# Side-chain edits in a helical minibinder against a bacterial beta-lactamase

The site on this bacterial beta-lactamase posed a problem of mixed chemistry. Tryptophan, leucine and proline side chains lay among acidic residues, asparagines and exposed backbone, so a binder had to cover nonpolar patches without leaving the neighbouring polar groups short of partners.

Target sequence: MFFDPDNDWSQRAARVVAELPARFAADGLRADNHAVVALREEGRARPSGYAHRGDWGCYPCSLVKSFHLVHALAALDAGWLAPHPELDRALRDMILWSSNTATNYVIDLLTGTTGDTLLDGAALADWMAAREGLNRWFDSLNWPEMAGCNLTQKLMDDTRYGREAQFAAQRGGYLNRLTPLATARLMAALFDGSLPLSPAATARAQALLARDPQGPEAANPNYQLSEYLGGQMPAGVRIWSKAGHNLWTGDPKASWFKHDMIRLAAPGQKPLIFVLMTQGERLANEVPDAFPRIGRFLFDALSGSGA

Starting binder, 75 residues: KSPEERAIARLREKIRSLEAQLAALEAEAAADASGRGGSSSREQEATALRIGYIREYLQQVRQKLVNAKRLKARP

Here is the predicted structure of the unmutated complex.
């Protein structure tokens, strides 16, 4: 396990996380409709932490975009992908504004798998195998938490055409899939030096995930701060986050998700990481301040200089 | 109400809230341009950026509303 579940902080995290369903029941939070990972960084040692339903595999919405960011930056570092201004603009918009169009552009550059016209036979098989490179790159990290995850889906606003429609019809399990543990491991890895990224690429990923409640970007809800875990943090807390959210899509398996992964650094305290993943119409559609209240509760309850 | 109708209602509410925020910021920017506002140069730049970011989002969410209505209208 990439975190230590057995120390005093981790046991406190277990008790605090166990309070969430009762405390936020009026907001629609139940034991069976959410999952949480709570971590405290421990410098060079593995994090302290606790996971509730950490292996719950579900549709991640835009959480997947942080995985594509890491993959693209690694490809740039390795010289496999050439730098250019449009890639820079797409990486920024994918993370800062949660842009689906930018995400699909990045996927095209990583895999060469445009949705163009139809293919058949071996050409379609080769195209599909190239798209699976999104999963294979993360498989190469040997993270047990990535087992059963799927990163191969393009993010269409309404419907699929061409090769993407063929892929969706033929792949067993087309929708993206992440777990809270995989998501938490990605956030932890962005700050612990374990990713195959140069220092410059690491700093770039961190800068793109940084969130400033006082900046003008916060006026755009696509920044995903004010209605998410970081929306009610005290002054002086530094925030890194990426969220996922959808409403009704016509498919109950892919609807009413609200998720956030967040890192919080307060002066004089060890940084904290929280992943909250939920499925429920009330949380996703009716109570936009629930995530901010949950995030503040977790921060207040789990911050401080304990052993 | 159907899941489609509930999603449409939320999108309309979000659009109305953001249109009100945008109108307030545009009034602030107009006061600054006429010299009646008390805003510093840095504050004026921040207001202009916020206006641009809300407009960008409104364009996108209005399109989401169109798409949600099309999904609902299917027989």
């Amino acid at each position: 396990m990439f975190f230590d579940p057995d120390n005093d902080w981790s046991q406190r995290a277990a008790r605090v996380v166990a309070e969430l369903p009762a405390r936020f029941a009026a907001d629609g939070l139940r034991a069976d409709n959410h999952a949480v990972v709570a971590l405290r960084e421990e410098g060079r040692a593995r994090p302290s932490g606790y996971a509730h339903r950490g292996d719950w595999g579900c549709y991640p919405c835009s959480l997947v975009k942080s995985f594509h960011l890491v993959h693209a930056l690694a490809a740039l570092d390795a010289g496999w992908l050439a730098p250019h201004p449009e890639l820079d603009r797409a990486l920024r918009d994918m993370i800062l504004w949660s842009s689906n169009t930018a995400t699909n552009y990045v996927i095209d550059l990583l895999t060469g798998t445009t949705g163009d016209t139809l293919l058949d036979g071996a050409a379609l098989a080769d195209w599909m195998a190239a798209r699976e490179g999104l999963n294979r790159w993360f498989d190469s990290l040997n993270w047990p938490e990535m087992a059963g995850c799927n990163l191969t889906q393009k993010l269409m606003d309404d419907t699929r055409y061409g090769r993407e429609a063929q892929f969706a019809a033929q792949r067993g399990g087309y929708l993206n899939r992440l777990t809270p543990l995989a998501t938490a491991r990605l956030m932890a890895a962005l700050f612990d030096g374990s990713l195959p990224l140069s220092p410059a690429a690491t700093a770039r990923a961190q800068a793109l995930l940084a969130r400033d409640p006082q900046g003008p970007e916060a006026a755009n809800p696509n920044y995903q701060l004010s209605e998410y875990l970081g929306g009610q943090m005290p002054a002086g807390v530094r925030i890194w986050s990426k969220a996922g959210h959808n409403l009704w899509t016509g498919d109950p398996k892919a609807s009413w998700f609200k998720h956030d992964m967040i890192r919080l650094a307060a002066p004089g305290q060890k940084p904290l990481i929280f992943v909250l993943m939920t499925q429920g119409e009330r949380l996703a559609n009716e109570v936009p301040d629930a995530f901010p209240r949950i995030g503040r509760f977790l921060f207040d309850a789990l911050s401080g200089s304990g052993a | 109400k159907s899941p489609e109708e509930r999603a449409i209602a939320r999108l309309r509410e979000k659009i109305r809230s953001l249109e009100a925020q945008l109108a307030a910021l545009e009034a602030e920017a107009a006061a600054d341009a006429s010299g009646r506002g008390g805003s510093s140069s840095r504050e004026q730049e921040a207001t202009a950026l916020r206006i641009g970011y809300i407009r960008e989002y409104l364009q996108q969410v209005r399109q989401k509303l169109v798409n949600a209505k099309r999904l609902k209208a299917r027989p």

All structures and binding effects described here were computed and would need confirmation by experiment. Each mutant was made from, and compared with, the best design up to that point, called the reference.

## Q60→Y

Taken alone, Q60→Y was predicted to bind about as tightly as the reference, and it was not kept. In binder helix 2, Q60 had hydrogen-bonded to target N222, whereas tyrosine packed against that residue. Elsewhere, binder R10 gained a hydrogen bond to the backbone of target N285, and binder L18 lost contact with target P221. These gains and losses may have cancelled.

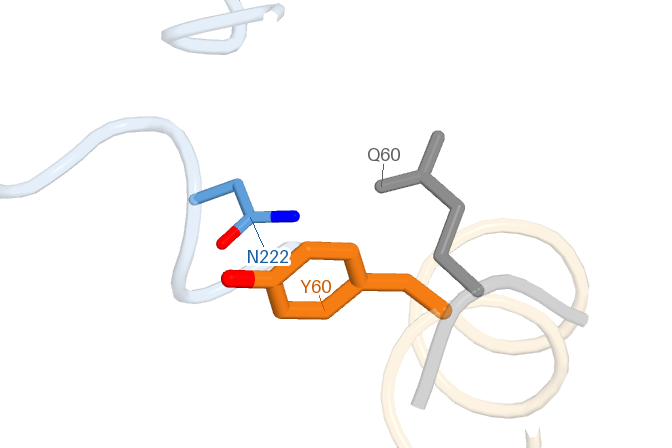
Q60→Y beside target N222, with the old side chain in gray, the new one in orange and target residues in blue. Here and below, any dashes link polar atoms that lie close in one sampled model; the discussion ignores those that don't recur across predictions.

## A9→R

Predicted affinity went up for A9→R, which became the reference. Neither alanine nor arginine at this helix 1 position made steady contact with the target, although the adjacent binder R10 gained packing against target P288. Any benefit was presumably indirect, and the contacts did not establish its cause.

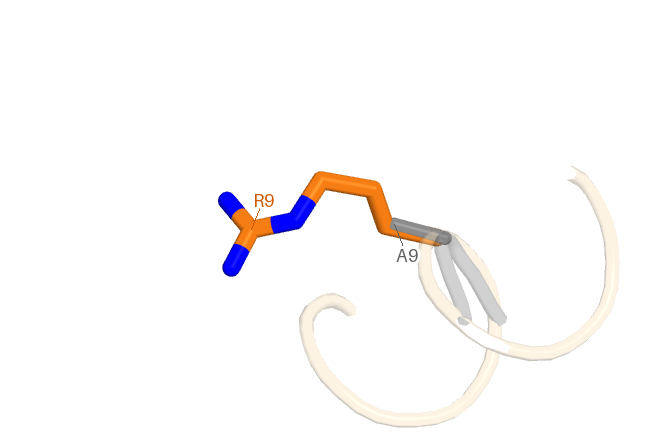
A9→R, with no target residue near enough to be drawn.

## P3→F

Modelling placed P3→F far below the reference. At the start of binder helix 1, P3 had packed against target W248. Phenylalanine kept that contact and reached target W256 too, but further along the helix R10 lost target P288 and L11 lost target L247. Replacing the compact, rigid proline may have altered how the whole helix sat.

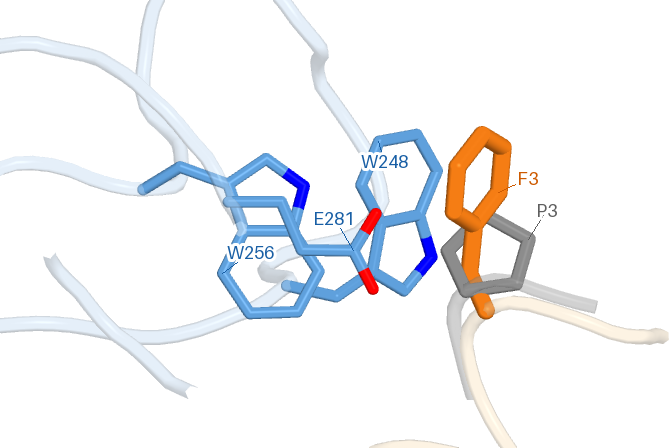
P3→F with target W248, W256 and E281.

## Y53→R

On its own, Y53→R was expected to bind far less tightly than the reference. In binder helix 2, Y53 had packed against target W97, P216 and E217. The mutant could not be placed reliably, so its contacts were unknown. Arginine might in principle pair with E217, but its flexible chain probably substituted poorly for a flat ring lying against tryptophan and proline.

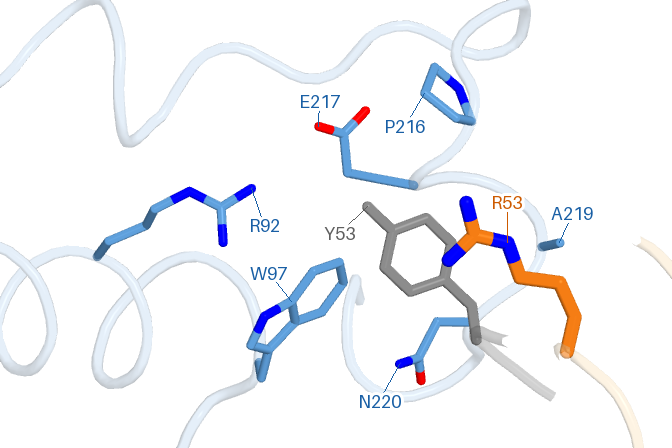
Y53→R with nearby target residues, including W97, P216 and E217.

## Y53→Q

For Y53→Q, predicted affinity was sharply down, and again no dependable binding geometry emerged. Glutamine could form hydrogen bonds but offered little nonpolar surface to target W97 and P216. Since a neutral and a charged replacement both fared badly, loss of the aromatic ring was the simplest shared explanation.

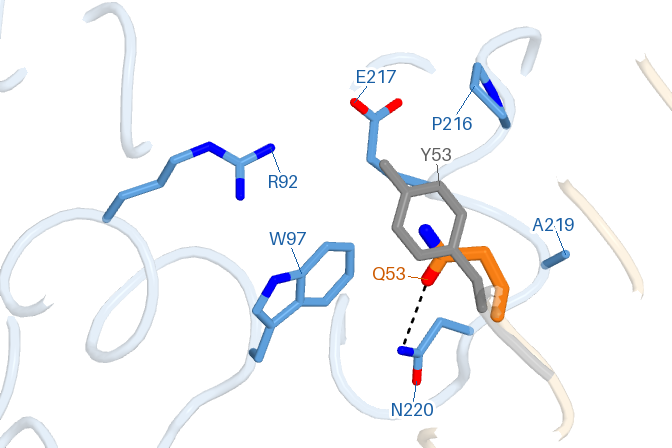
Y53→Q with surrounding target residues, including W97, P216 and E217.

## P3→T

The calculations ranked P3→T far beneath the reference and left its position on the target uncertain. Threonine is close to proline in size, so excess bulk could not account for both edits tried here. More likely, the proline ring itself mattered, by packing on target W248 or by restraining the backbone at the start of binder helix 1.

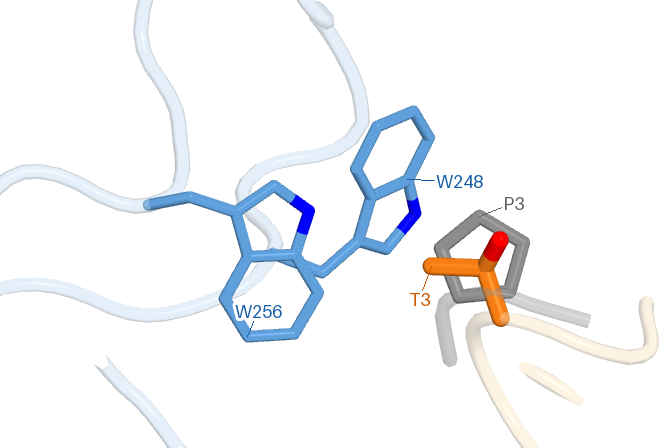
P3→T beside target W248 and W256.

## R10→K + L11→A + K14→A + Y57→L

Taken together, R10→K + L11→A + K14→A + Y57→L were predicted to weaken binding greatly, and no reliable complex was obtained. In binder helix 1, R10 had packed on target N285 and P288, L11 had packed on L247, and K14 had formed a salt bridge with E227. In helix 2, Y57 had covered target N220, P221 and N222. The edits removed a positive charge and reduced packing surface on both helices, but no single one could be blamed.

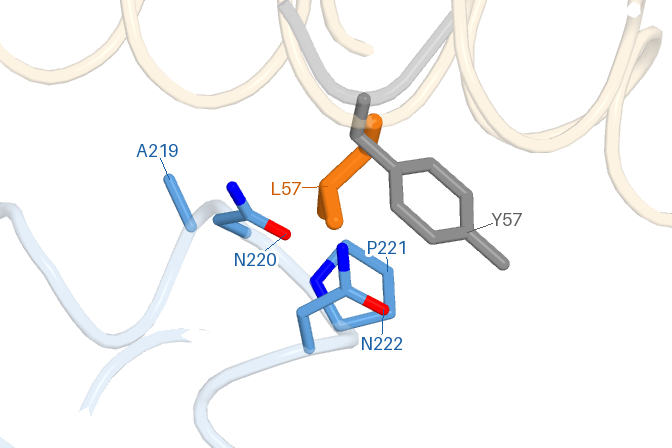
Y57→L, with the mutant laid onto the earlier design's pose, beside target A219, N220, P221 and N222.

## A46→D

Computed affinity rose with A46→D, and this mutant became the reference. Both alanine and aspartate at this helix 2 position only grazed target P216. Binder R50 gained a hydrogen bond to the backbone of target G215, while binder L71 lost packing on target T249. Lying one helical turn from R50, the aspartate may have helped orient that arginine, although this remained an inference.

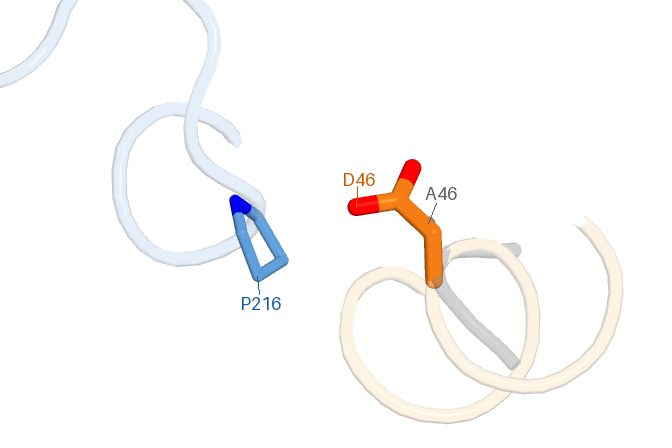
A46→D near target P216.

## R6→L

Modelling put R6→L about level with the reference, which was retained. In binder helix 1, R6 had packed against target E281 and formed a salt bridge with it. Leucine kept the packing without the charge pair, and its backbone hydrogen-bonded to target N285. Binder L71 also regained target T249. The salt bridge thus seemed replaceable, perhaps because water competes for exposed charges and the new contacts compensated.

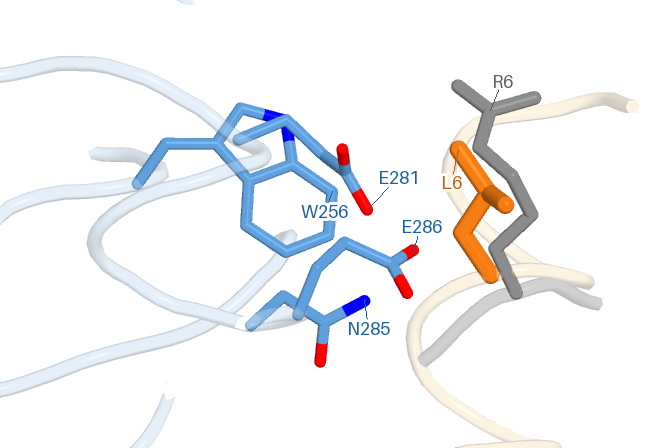
R6→L with target W256, E281, N285 and E286.

## R6→L + R10→E + R50→I + I54→A

As a group, R6→L + R10→E + R50→I + I54→A were expected to bind far more weakly than the reference, and the mutant had no trustworthy placement. Binder R6 had paired with target E281, while R10 had hydrogen-bonded to the N285 backbone and packed on N285 and E286. Binder R50 had bonded to the backbone of target Q214 and G215 and packed on P216 and A219, the latter shared with binder I54.

Because R6→L alone had been tolerated, the other edits or their combination were the likelier cause. Glutamate could have been repelled by target E286, isoleucine lacked arginine's hydrogen-bond donors, and alanine offered less cover for target A219.

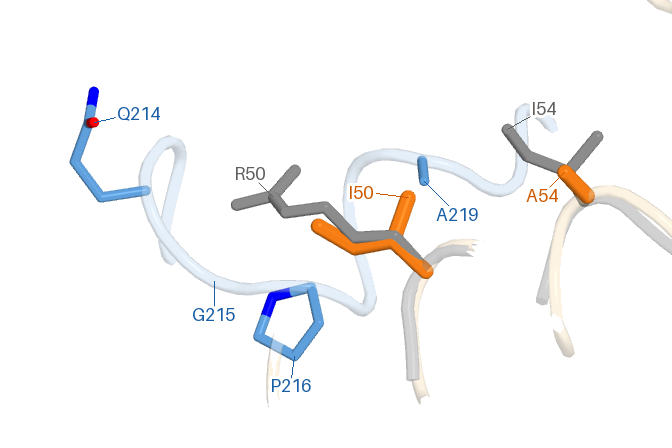
R50→I + I54→A, with the mutant laid onto the earlier design's pose, beside target Q214, G215, P216 and A219.

## R10→S + L11→I + L49→M + R70→K

Predicted affinity was higher for R10→S + L11→I + L49→M + R70→K, and all were carried into the new reference. In binder helix 1, S10 hydrogen-bonded to target N285, replacing arginine's backbone bond and packing, and I11 preserved the contact with target L247. In helix 2, M49 packed on target P216 as leucine had, while K70 brushed target D158, where arginine had made no steady contact.

Binder L71 also gained packing against target W248, T249 and G250. A small polar residue at position 10 and reshaped nonpolar side chains may have let the helices settle more snugly, but the individual contributions were not separated.

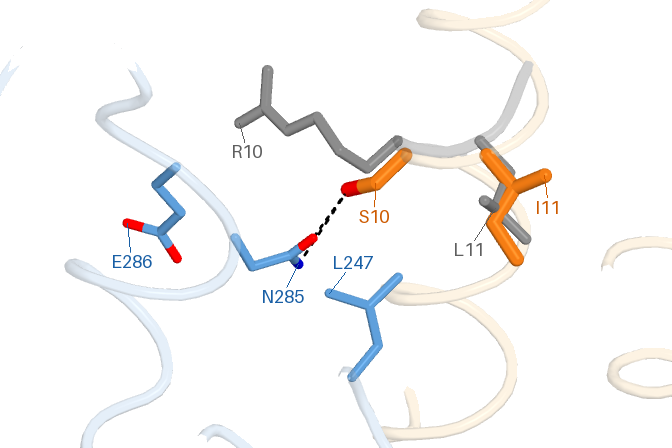
R10→S + L11→I with target L247, N285 and E286.

## P3→L + A7→S + N67→E + R74→Q

The calculations placed P3→L + A7→S + N67→E + R74→Q far below the reference. Binder L3 added target W256 to proline's contact with W248. Binder S7 kept alanine's packing on target L247 and hydrogen-bonded to the W248 backbone. In helix 2, N67 had barely reached target D157 and D158, whereas E67 packed on D158, bringing like charges together. In the binder's terminal loop, Q74 lost arginine's marginal contact with D158.

Binder L71 also lost target W248 and G250. Removal of the proline fitted the earlier results at position 3, but charge repulsion was also plausible, and the mutant could not distinguish them.

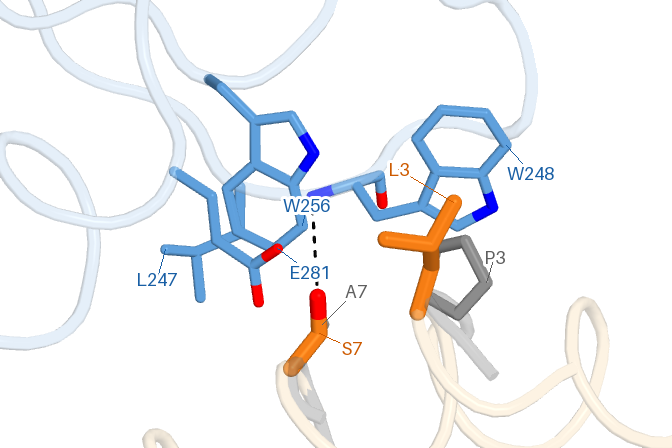
A7→S + P3→L with target L247, W248, W256 and E281.

## E56→F

By itself, E56→F was predicted to bind roughly as well as the reference, and it was not adopted. In binder helix 2, E56 had only skimmed target N220, whereas phenylalanine packed on target W97. Binder R74 gained a salt bridge with target D158, but the backbone of binder Y53 lost its hydrogen bond to N220, which may have offset the additions.

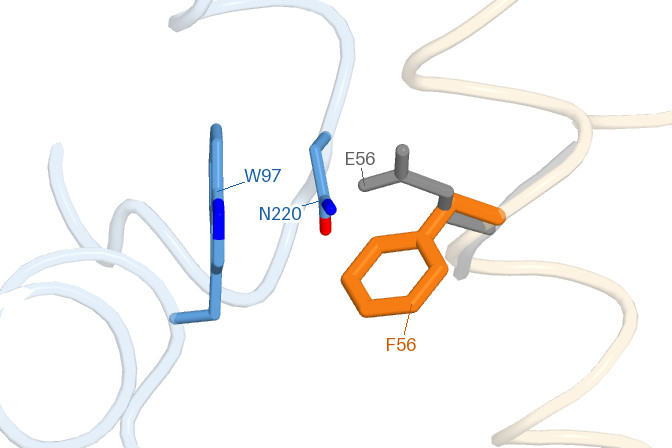
E56→F beside target W97 and N220.

## R50→Y

For R50→Y, computed affinity fell steeply. Tyrosine retained this helix 2 position's packing on target P216 and A219 but lost the hydrogen bond to the Q214 backbone. Binder Y53 shifted from target P216 toward A219 and N220, and I54 gained P221, while A7 lost L247 and L18 lost P221. The ring apparently could not reproduce arginine's bonding and disturbed both helices.

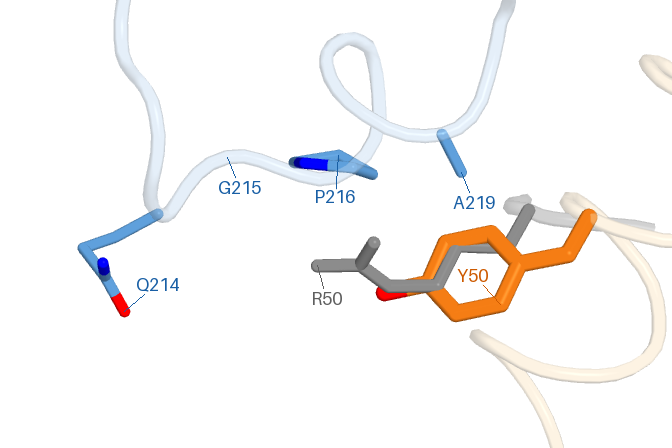
R50→Y with target Q214, G215, P216 and A219.

## R50→W

Modelling ranked R50→W far lower than the reference. Tryptophan packed on target P216 and hydrogen-bonded to its backbone, but arginine's contacts with target Q214 and A219 disappeared, as did binder I54's packing on A219. Every replacement tried here lacked arginine's long, flexible chain and charged tip, which seemed suited to crossing P216 and A219 to reach the Q214 backbone.

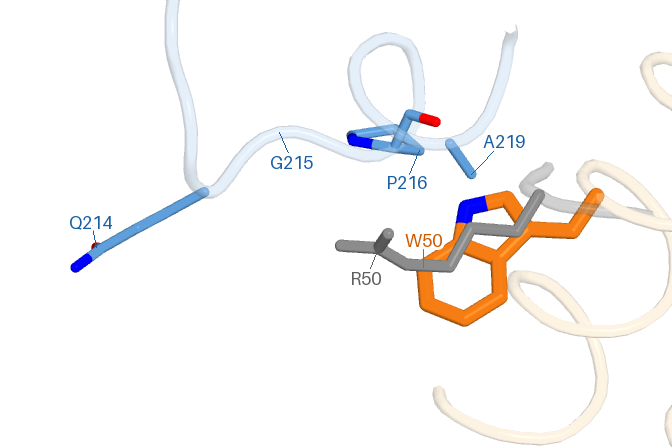
R50→W with target Q214, G215, P216 and A219.

## The resulting design

The best design carried A9→R + R10→S + L11→I + A46→D + L49→M + R70→K. It was predicted to bind far better than the starting design, with a confidently modelled interface.

Final sequence: KSPEERAIRSIREKIRSLEAQLAALEAEAAADASGRGGSSSREQEDTAMRIGYIREYLQQVRQKLVNAKKLKARP

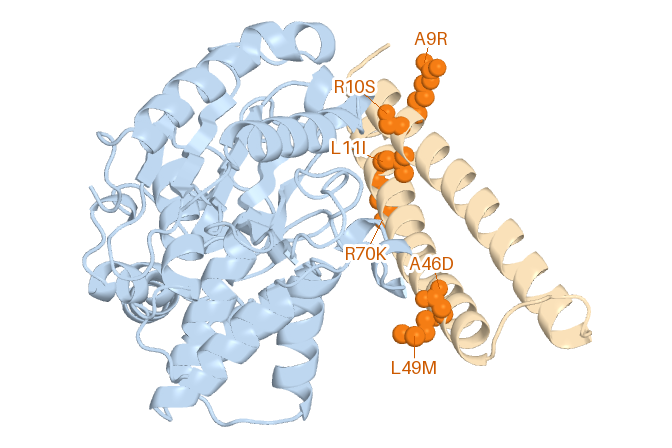
The final complex, with the target in pale blue, the binder in pale orange and side chains that differ from the start as orange spheres.

## What the predictions favored at this site

The clearest preferences, each supported by single edits, were for proline at binder position 3 against target W248, arginine at 50 reaching the Q214 backbone, and an aromatic tyrosine at 53 against W97, P216 and E217.

Around these, the favored design used nonpolar side chains: A7 and I11 on target L247, L18 on P221, M49 on P216, I54 on A219, and L71 on W248 to G250. Binder Y57 covered target N220 to N222. Polar links joined binder E4 to target W248, S10 to N285 and K14 to E227, although none of these supporting positions was tested alone. Positions 6, 56 and 60 each tolerated a less polar side chain without gain, while arginine at 9 and aspartate at 46 helped despite little or no direct contact.

The predictions argued against replacing P3, putting aromatic rings at position 50, or exchanging Y53 for a flexible polar residue. More tentatively, they disfavored trimming several contact residues at once or placing acids beside target D158 and E286. Added contacts were a poor guide when existing ones were lost elsewhere.